A phenylalanine on a helix stood out at the binding site on this target, the RelE/StbE replicon stabilization toxin from Archaeoglobaceae. Aliphatic side chains and a strand lay nearby. The binder was a nanobody (VHH). All structures were computed, and the effect of each mutation was inferred from the predicted interface rather than measured.

Target sequence: MSFKVELSERAVKDLKKFGKKDLERVFKTIEKLDDPFSLDIKKIKGNIYRVKAGRKIRLIIEIDFKEMTVLVARIDWRDRVYDRL

Starting nanobody: QVQLQESGGGLVQPGGSLRLSCAASGFDFGDYDMSWVRQAPGEGREWVSYINKSGRIVYYADSVKGRFTIARDNVKNTLYLLMDSLKSDDTAVYYCARIPPDSVNFLELEALDVWGQGTQVTVSS

In silico complex, binder last:
Amino acid sequence: MSFKVELSERAVKDLKKFGKKDLERVFKTIEKLDDPFSLDIKKIKGNIYRVKAGRKIRLIIEIDFKEMTVLVARIDWRDRVYDRL
Amino acid sequence: QVQLQESGGGLVQPGGSLRLSCAASGFDFGDYDMSWVRQAPGEGREWVSYINKSGRIVYYADSVKGRFTIARDNVKNTLYLLMDSLKSDDTAVYYCARIPPDSVNFLELEALDVWGQGTQVTVSS
């Protein structure tokens, strides 16, 4: 089962706040989003979900089941990622 | 020798389509993330699109999202940019560029270690 994974422009900007080791963890998590339900995923609302990238970092994703696409919308520290949802 | 060669640029009318190709040689193409970068006349370089080594993770600048598609063929060692619904603002030199495997400076121009020569895309009104 395989989804195409797309990074939003906002998510790419979000990546710039993280140091090297955190970026490696985030990218390992992003690489697994081709099977998003194999991850520690929680539905927020509608097609929007939260995925953990280690203990400190969260991804906000949107899943399009018709197009089989996961959009990474936001990446932030767990205490900040829900701001402006 | 490590080389990237773009092709497929040209003159096209607004609303038209082009397919850019980038032939890679001298390295193991399938081990590298790749990108397209463009530079319009008198402007800085803009990161247009990114694709990871497997082809499963992509990025598009908001200015091209929904109109451009990045793809790669790791058997033919070729990167593609399929450009639809072209606008005058898309007029630029388009570069194929390689991201080293140990780089974490994602989408920074300084992270790109090998560049092609560029191919001109001109969308005339």
């Amino acid at each position: 089962m395989s989804f195409k994974v797309e990074l939003s422009e906002r998510a790419v900007k979000d990546l710039k706040k993280f140091g090297k080791k955190d970026l490696e963890r985030v990218f390992k998590t992003i690489e697994k989003l081709d099977d998003p339900f194999s991850l520690d995923i929680k539905k927020i609302k509608g097609n929007i979900y939260r995925v953990k990238a280690g203990r400190k970092i969260r991804l906000i994703i949107e899943i399009d089941f018709k197009e089989m696409t996961v959009l990474v919308a936001r990446i932030d520290w767990r205490d900040r990622v829900y701001d402006r949802l | 020798q490590v080389q990237l060669q773009e092709s497929g640029g040209g003159l096209v009318q607004p609303g038209g389509s082009l397919r850019l190709s980038c032939a890679a040689s001298g390295f193991d193409f399938g081990d590298y993330d790749m990108s397209w970068v463009r530079q319009a006349p008198g402007e800085g370089r803009e990161w247009v699109s990114y694709i990871n080594k497997s082809g499963r993770i992509v990025y598009y600048a908001d200015s091209v999202k929904g109109r451009f598609t990045i793809a790669r063929d790791n058997v033919k060692n070729t990167l593609y940019l399929l450009m639809d619904s072209l606008k005058s603002d898309d007029t630029a030199v388009y570069y194929c560029a390689r991201i080293p495997p140990d780089s974490v400076n994602f989408l920074e121009l300084e992270a790109l270690d090998v560049w092609g020569q560029g191919t001109q895309v001109t969308v005339s009104s």

Numbering ran sequentially along each chain, not by an antibody scheme. At the start, the binder's CDR2 formed backbone hydrogen bonds with target V5 and L7, while CDR3 lay against helical residues including that phenylalanine, F27. Each step mutated the incumbent, the best design so far, and only improvements were carried forward.

## Step 1: positions 30, 33, 58 and 105

The binder mutations were G to K at position 30, D to G at 33, V to T at 58 and N to S at 105. Next to the incumbent, the variant was predicted to bind about equally well. Binder T58 lost valine's contact with target E6 but kept the backbone hydrogen bonds to V5 and L7, suggesting that the E6 contact was dispensable. The other positions made no steady contact.

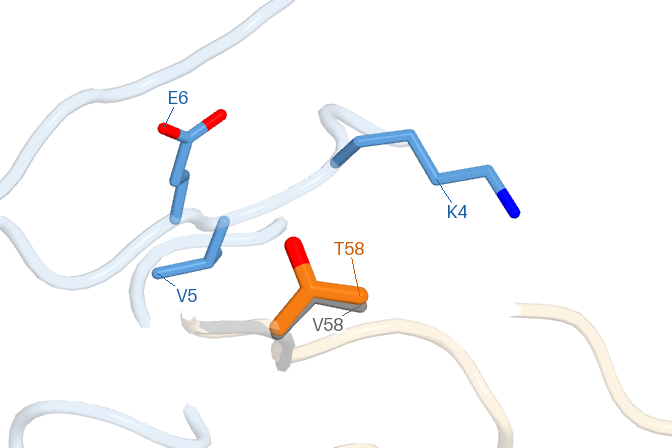
V to T at binder position 58 near target K4, V5 and E6, with the old side chain gray, the new one orange and target residues blue. Each close-up shows one of several predicted models, with close polar atoms joined by dashes; the description keeps to bonds found in a majority of the models.

## Step 2: positions 55 and 106

G to A at position 55 with F to I at 106 made little difference to predicted binding. Binder F106 had rested against target L7, V12, L15 and F27, whereas isoleucine only grazed L15. Position 55 stayed clear. The ring apparently contributed less than its contacts implied.

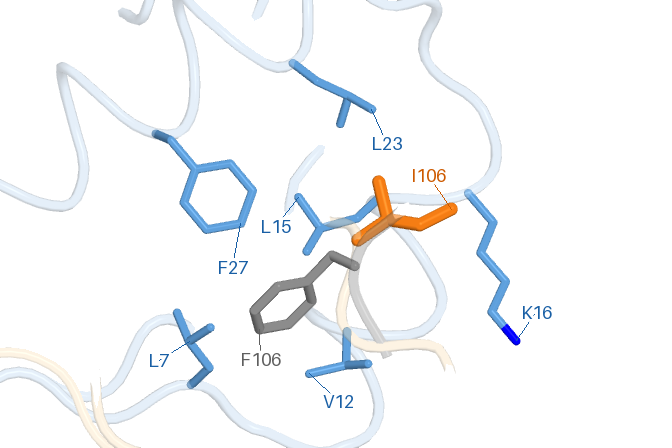
F to I at binder position 106 near target L7, V12, L15 and F27.

## Step 3: positions 56 and 99

For R to K at position 56 with I to T at 99, the predicted change in binding was an increase, and both were kept. Binder K56 retained arginine's backbone hydrogen bond to target V5 and salt bridge with D34, while position 99 had no steady contact. The contacts did not explain the gain, and neither mutation was tested alone.

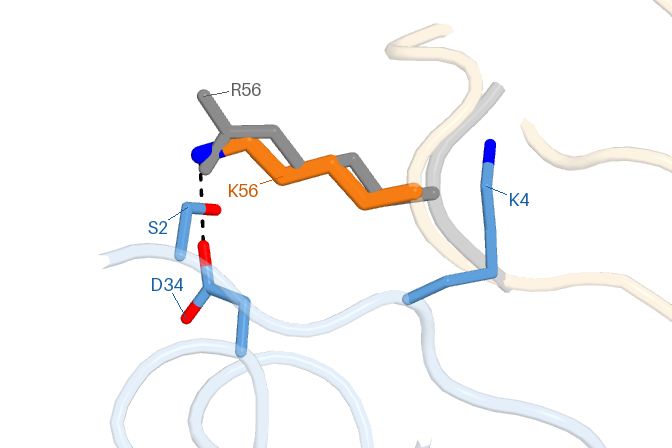
R to K at binder position 56 near target S2, K4 and D34.

## Step 4: positions 33, 50, 55 and 59

This step combined D to L at position 33, Y to W at 50, G to N at 55 and Y to T at 59. Against the incumbent, predicted binding was far worse. Binder W50 leaned more fully on target F27, but L33 lost a light touch there, and N55 lost glycine's backbone hydrogen bond to target K4. Binder T59 gained a hydrogen bond to the target L7 backbone but left E9, and binder F106 left target L7. No single mutation could be blamed.

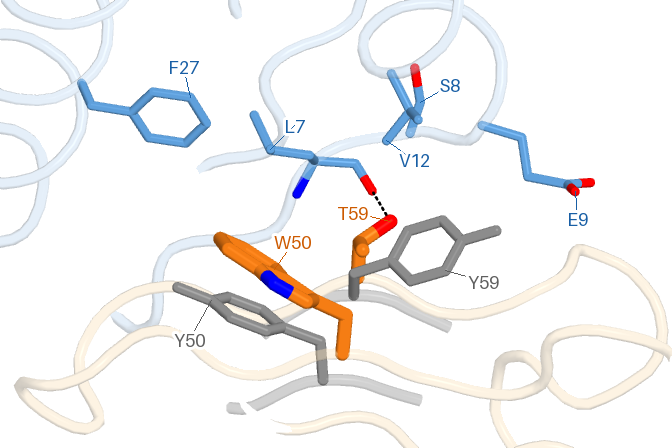
Y to T at binder position 59 and Y to W at 50, near target L7, E9, V12 and F27.

## Step 5: positions 52 and 57

N to S at position 52 with I to E at 57 made predicted binding far weaker. Binder I57 had nestled among target V5, L7, I30 and E31, while binder N52 had no steady contact. The variant could not be placed reliably. A carboxylate probably suited that largely nonpolar patch poorly, especially beside target E31.

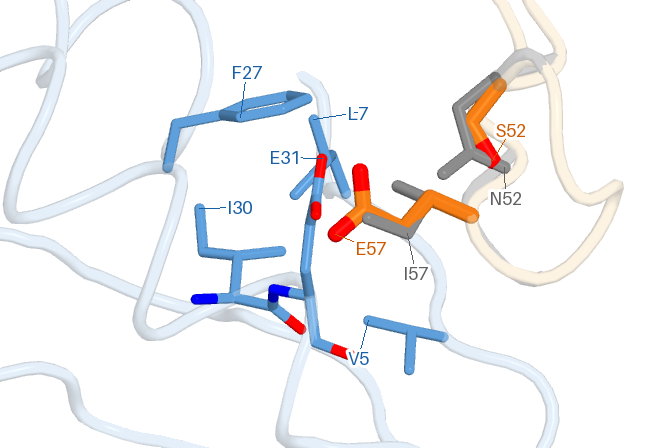
I to E at binder position 57 and N to S at 52, laid onto the earlier design's pose near target V5, L7, I30 and E31.

## Step 6: position 33

For D to I at position 33, the computed result was a decrease in binding. Binder D33 had only brushed target F27, and isoleucine made no steady contact. So small a difference left the decline largely unexplained.

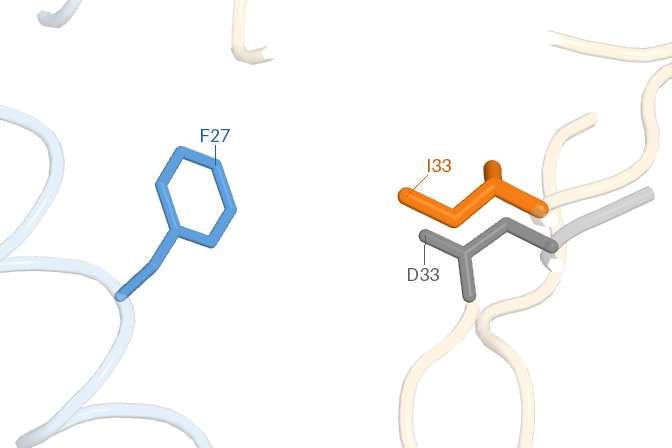
D to I at binder position 33 near target F27.

## Step 7: position 57

With I to R at position 57, the variant was predicted to bind far worse than the incumbent. Again no reliable placement emerged. Both charges had now fared badly here, this one in isolation, suggesting that target V5, L7 and I30 needed a nonpolar partner.

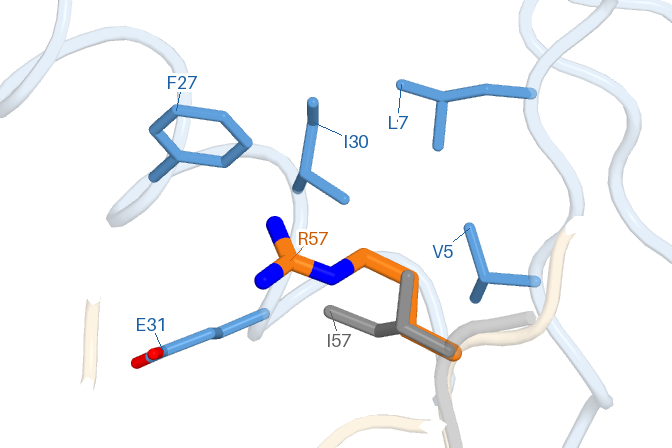
I to R at binder position 57 near target V5, L7, I30 and E31.

## Step 8: position 106

F to P at position 106 improved predicted binding and was carried forward. Phenylalanine had covered target L7, L15 and F27. Proline met only F27, but neighboring binder L107 now reached target L7 and F27. The smaller, more rigid residue may have made room for the leucine or shaped the loop to seat it.

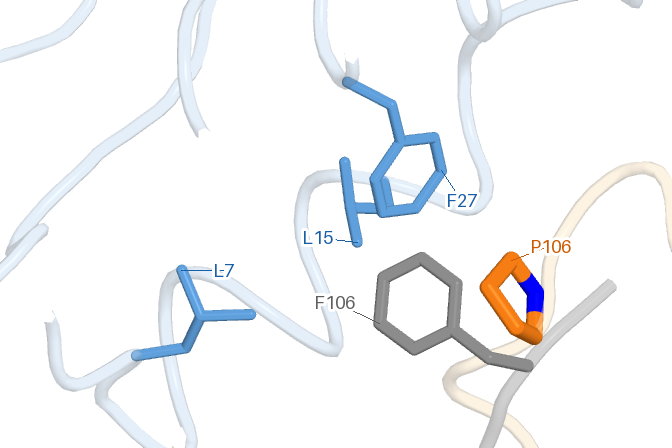
F to P at binder position 106 near target L7, L15 and F27.

## Step 9: positions 52, 56, 105 and 106

For N to D at position 52, K to R at 56, N to T at 105 and P to F at 106, predicted binding decreased. Binder F106 covered target L7, L15 and F27, and binder L107 lost those same partners, consistent with competition for the patch. Binder T105 also lost asparagine's glancing contacts with target L15, L23 and F27. Binder R56 kept lysine's interactions, and position 52 stayed clear.

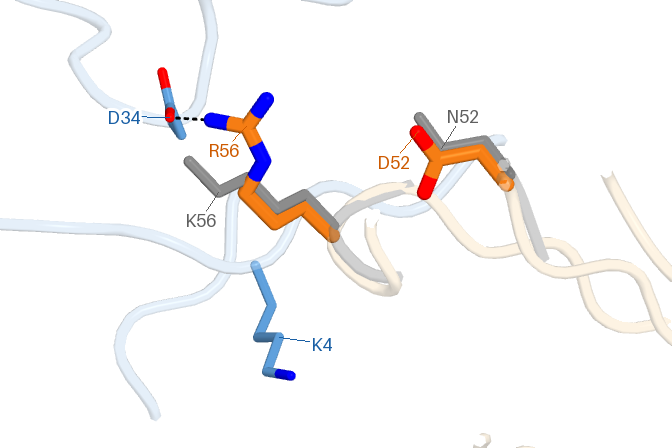
K to R at binder position 56 and N to D at 52, with target K4 and D34.

## Step 10: positions 58 and 107

With V to L at position 58 and L to W at 107, the variant was expected to bind worse than the incumbent. Binder W107 added target I30 to leucine's contacts, and binder W47 reached target V12. However, binder L58 left target E6, and binder I57 left target V5 and L7. The added bulk may have unseated CDR2.

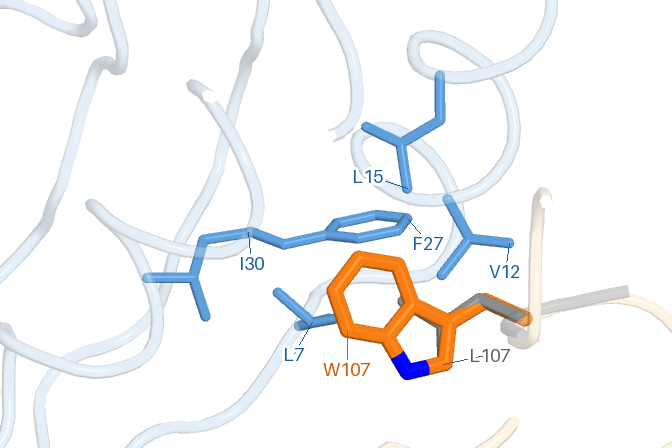
L to W at binder position 107 near target L7, V12, L15, F27 and I30.

## Step 11: positions 30, 52, 102 and 106

G to K at position 30, N to S at 52, D to E at 102 and P to F at 106 together weakened predicted binding. Binder K30 and E102 made no steady contact, and binder S52 skimmed target E31. Binder F106 again took target L7 and F27 from binder L107, a plausible cause, though not isolated here.

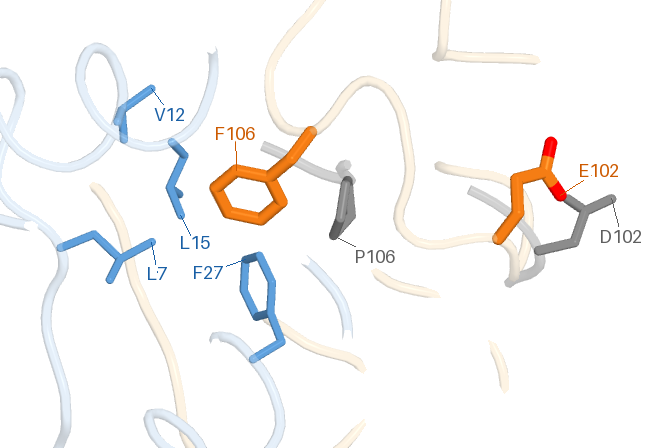
P to F at binder position 106 and D to E at 102, with target L7, V12, L15 and F27.

## Step 12: positions 58 and 104

For V to Y at position 58 with V to L at 104, modelled binding fell. Binder Y58 kept its backbone bonds but traded target E6 for K4, and binder L104 added target L23 to K20. Meanwhile binder I57 lost target V5 and binder Y60 lost target E6, hinting at a disturbed fit along the strand.

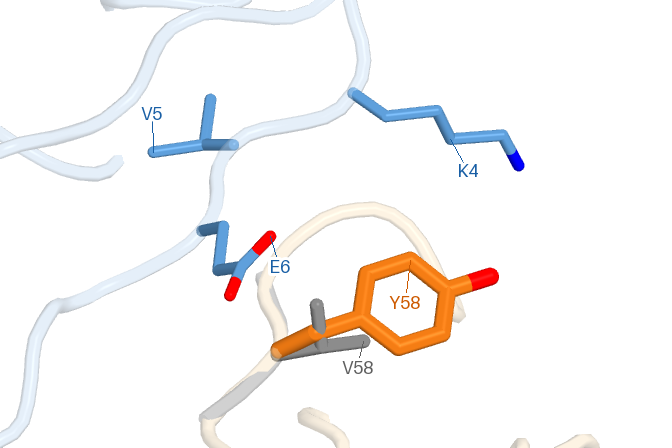
V to Y at binder position 58 near target K4, V5 and E6.

## Step 13: position 107

With L to F at position 107, the variant was predicted to bind about as well as the incumbent, which stayed. Both side chains lay against target L7, V12, L15 and F27, so this nonpolar patch seemed to accept either.

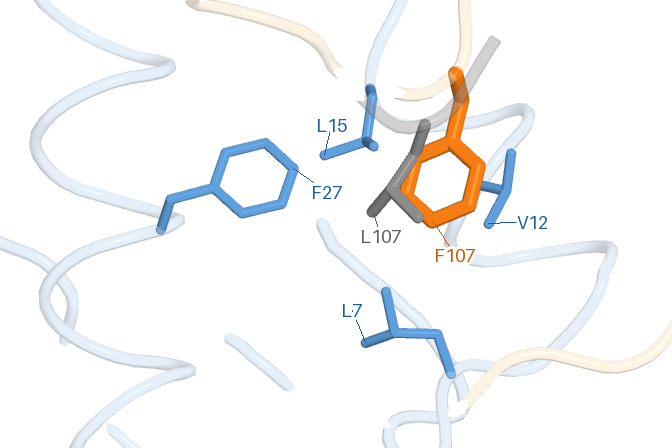
L to F at binder position 107 near target L7, V12, L15 and F27.

## Step 14: positions 57, 58, 104 and 106

I to M at position 57, V to R at 58, V to F at 104 and P to W at 106 made predicted binding far worse. Binder F104 spread from target K20 onto L23, E24 and F27. But binder M57 lost target V5 and E31, and target E6 lost both its contact with binder position 58 and its salt bridge with binder K65. Binder W106 also took target L7 and F27 from binder L107. Any of these losses could have contributed.

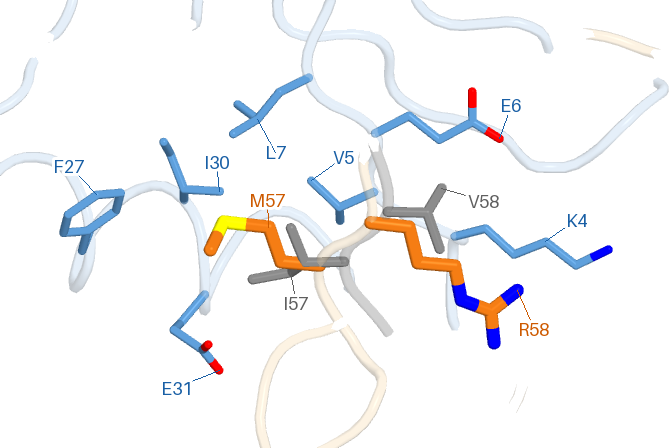
I to M at binder position 57 and V to R at 58, near target V5, E6, L7, I30 and E31.

## Step 15: positions 100, 103, 107 and 109

For P to A at position 100, S to A at 103, L to F at 107 and L to F at 109, predicted binding increased, and all were kept. Binder F107 held target L7, V12 and L15 but not F27, while binder N105 settled against target L15. The other mutated positions made no steady contact. Since F107 alone had been neutral, they may have helped indirectly by reshaping CDR3.

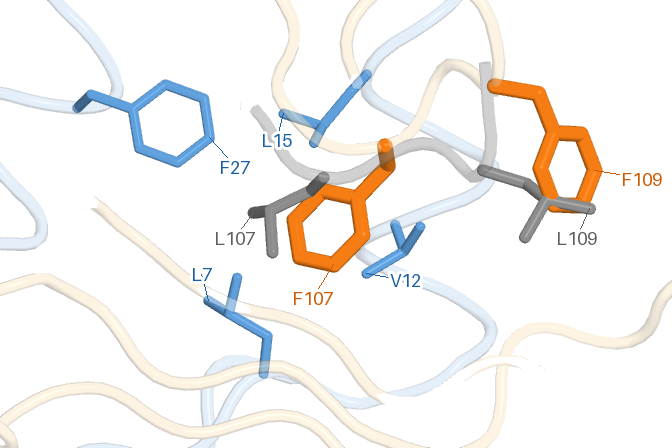
L to F at binder positions 107 and 109, with target L7, V12, L15 and F27.

## Step 16: position 59

With Y to F at position 59, predicted binding roughly matched the incumbent's, and tyrosine stayed. Either ring lay along target L7, S8, E9 and V12, suggesting that the hydroxyl added little.

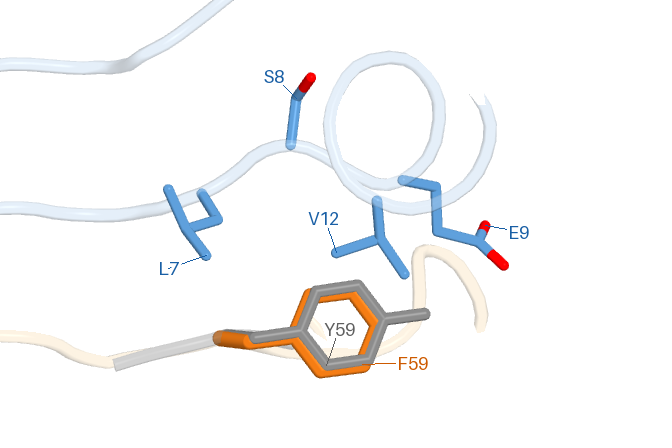
Y to F at binder position 59 near target L7, S8, E9 and V12.

## Step 17: positions 56, 101, 106 and 107

K to S at position 56, P to E at 101, P to F at 106 and F to V at 107 sharply weakened predicted binding. Binder S56 kept the backbone bond to target V5 but lost the D34 salt bridge. Binder F106 covered target L7, V12 and F27, while binder V107 reached only target V12 and K16. Binder N105 left target L15, and binder position 101 stayed clear. Both the lost charge pair and the altered packing may have mattered.

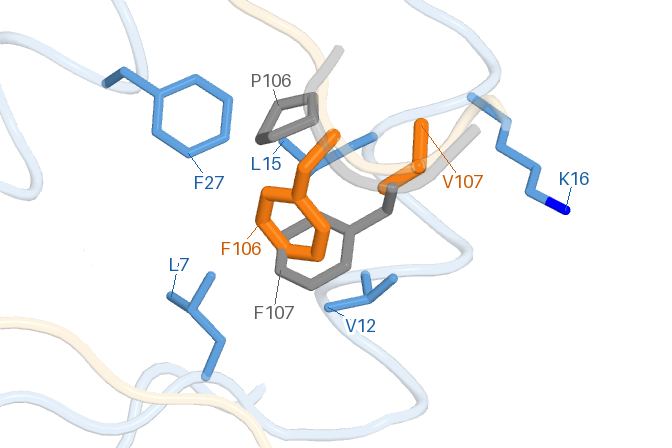
F to V at binder position 107 and P to F at 106, near target L7, V12, L15, K16 and F27.

## What the target favored

The best design came from step 15 and was predicted to bind far better than the start, with a confidently modelled interface. It carried K56, T99, A100, A103, P106, F107 and F109.

Final nanobody: QVQLQESGGGLVQPGGSLRLSCAASGFDFGDYDMSWVRQAPGEGREWVSYINKSGKIVYYADSVKGRFTIARDNVKNTLYLLMDSLKSDDTAVYYCARTAPDAVNPFEFEALDVWGQGTQVTVSS

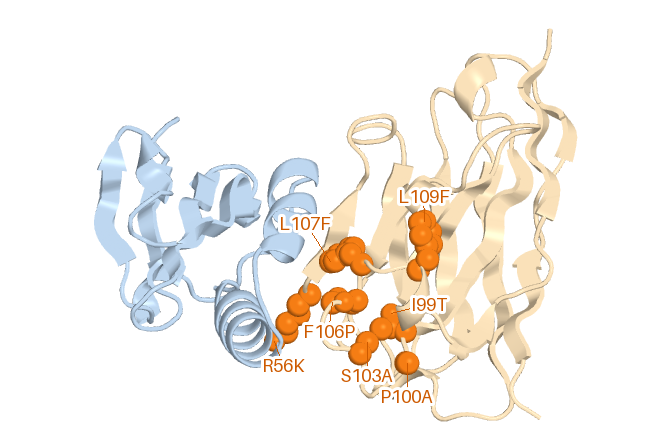
The whole final complex, with the target pale blue, the binder pale orange and side chains that differ from the start as orange spheres.

The predictions favored a CDR2 paired with the target's strand through the backbones of binder positions 56 and 58. They favored a positive side chain at 56 facing target D34, isoleucine at 57 against target V5, L7 and I30, a small beta-branched residue at 58, and tyrosine or phenylalanine at 59. Binder K65 added a salt bridge with target E6.

In CDR3, they favored proline at 106 against target F27, with leucine or phenylalanine at 107 covering target L7, V12 and L15. The clearest thing to avoid was a charge at binder position 57, and isoleucine at 33 also hurt on its own. Aromatics at 106 appeared to crowd out 107. Larger residues at 58 or 104, and tryptophan or valine at 107, occurred only in combinations predicted to bind worse, even when they added contacts.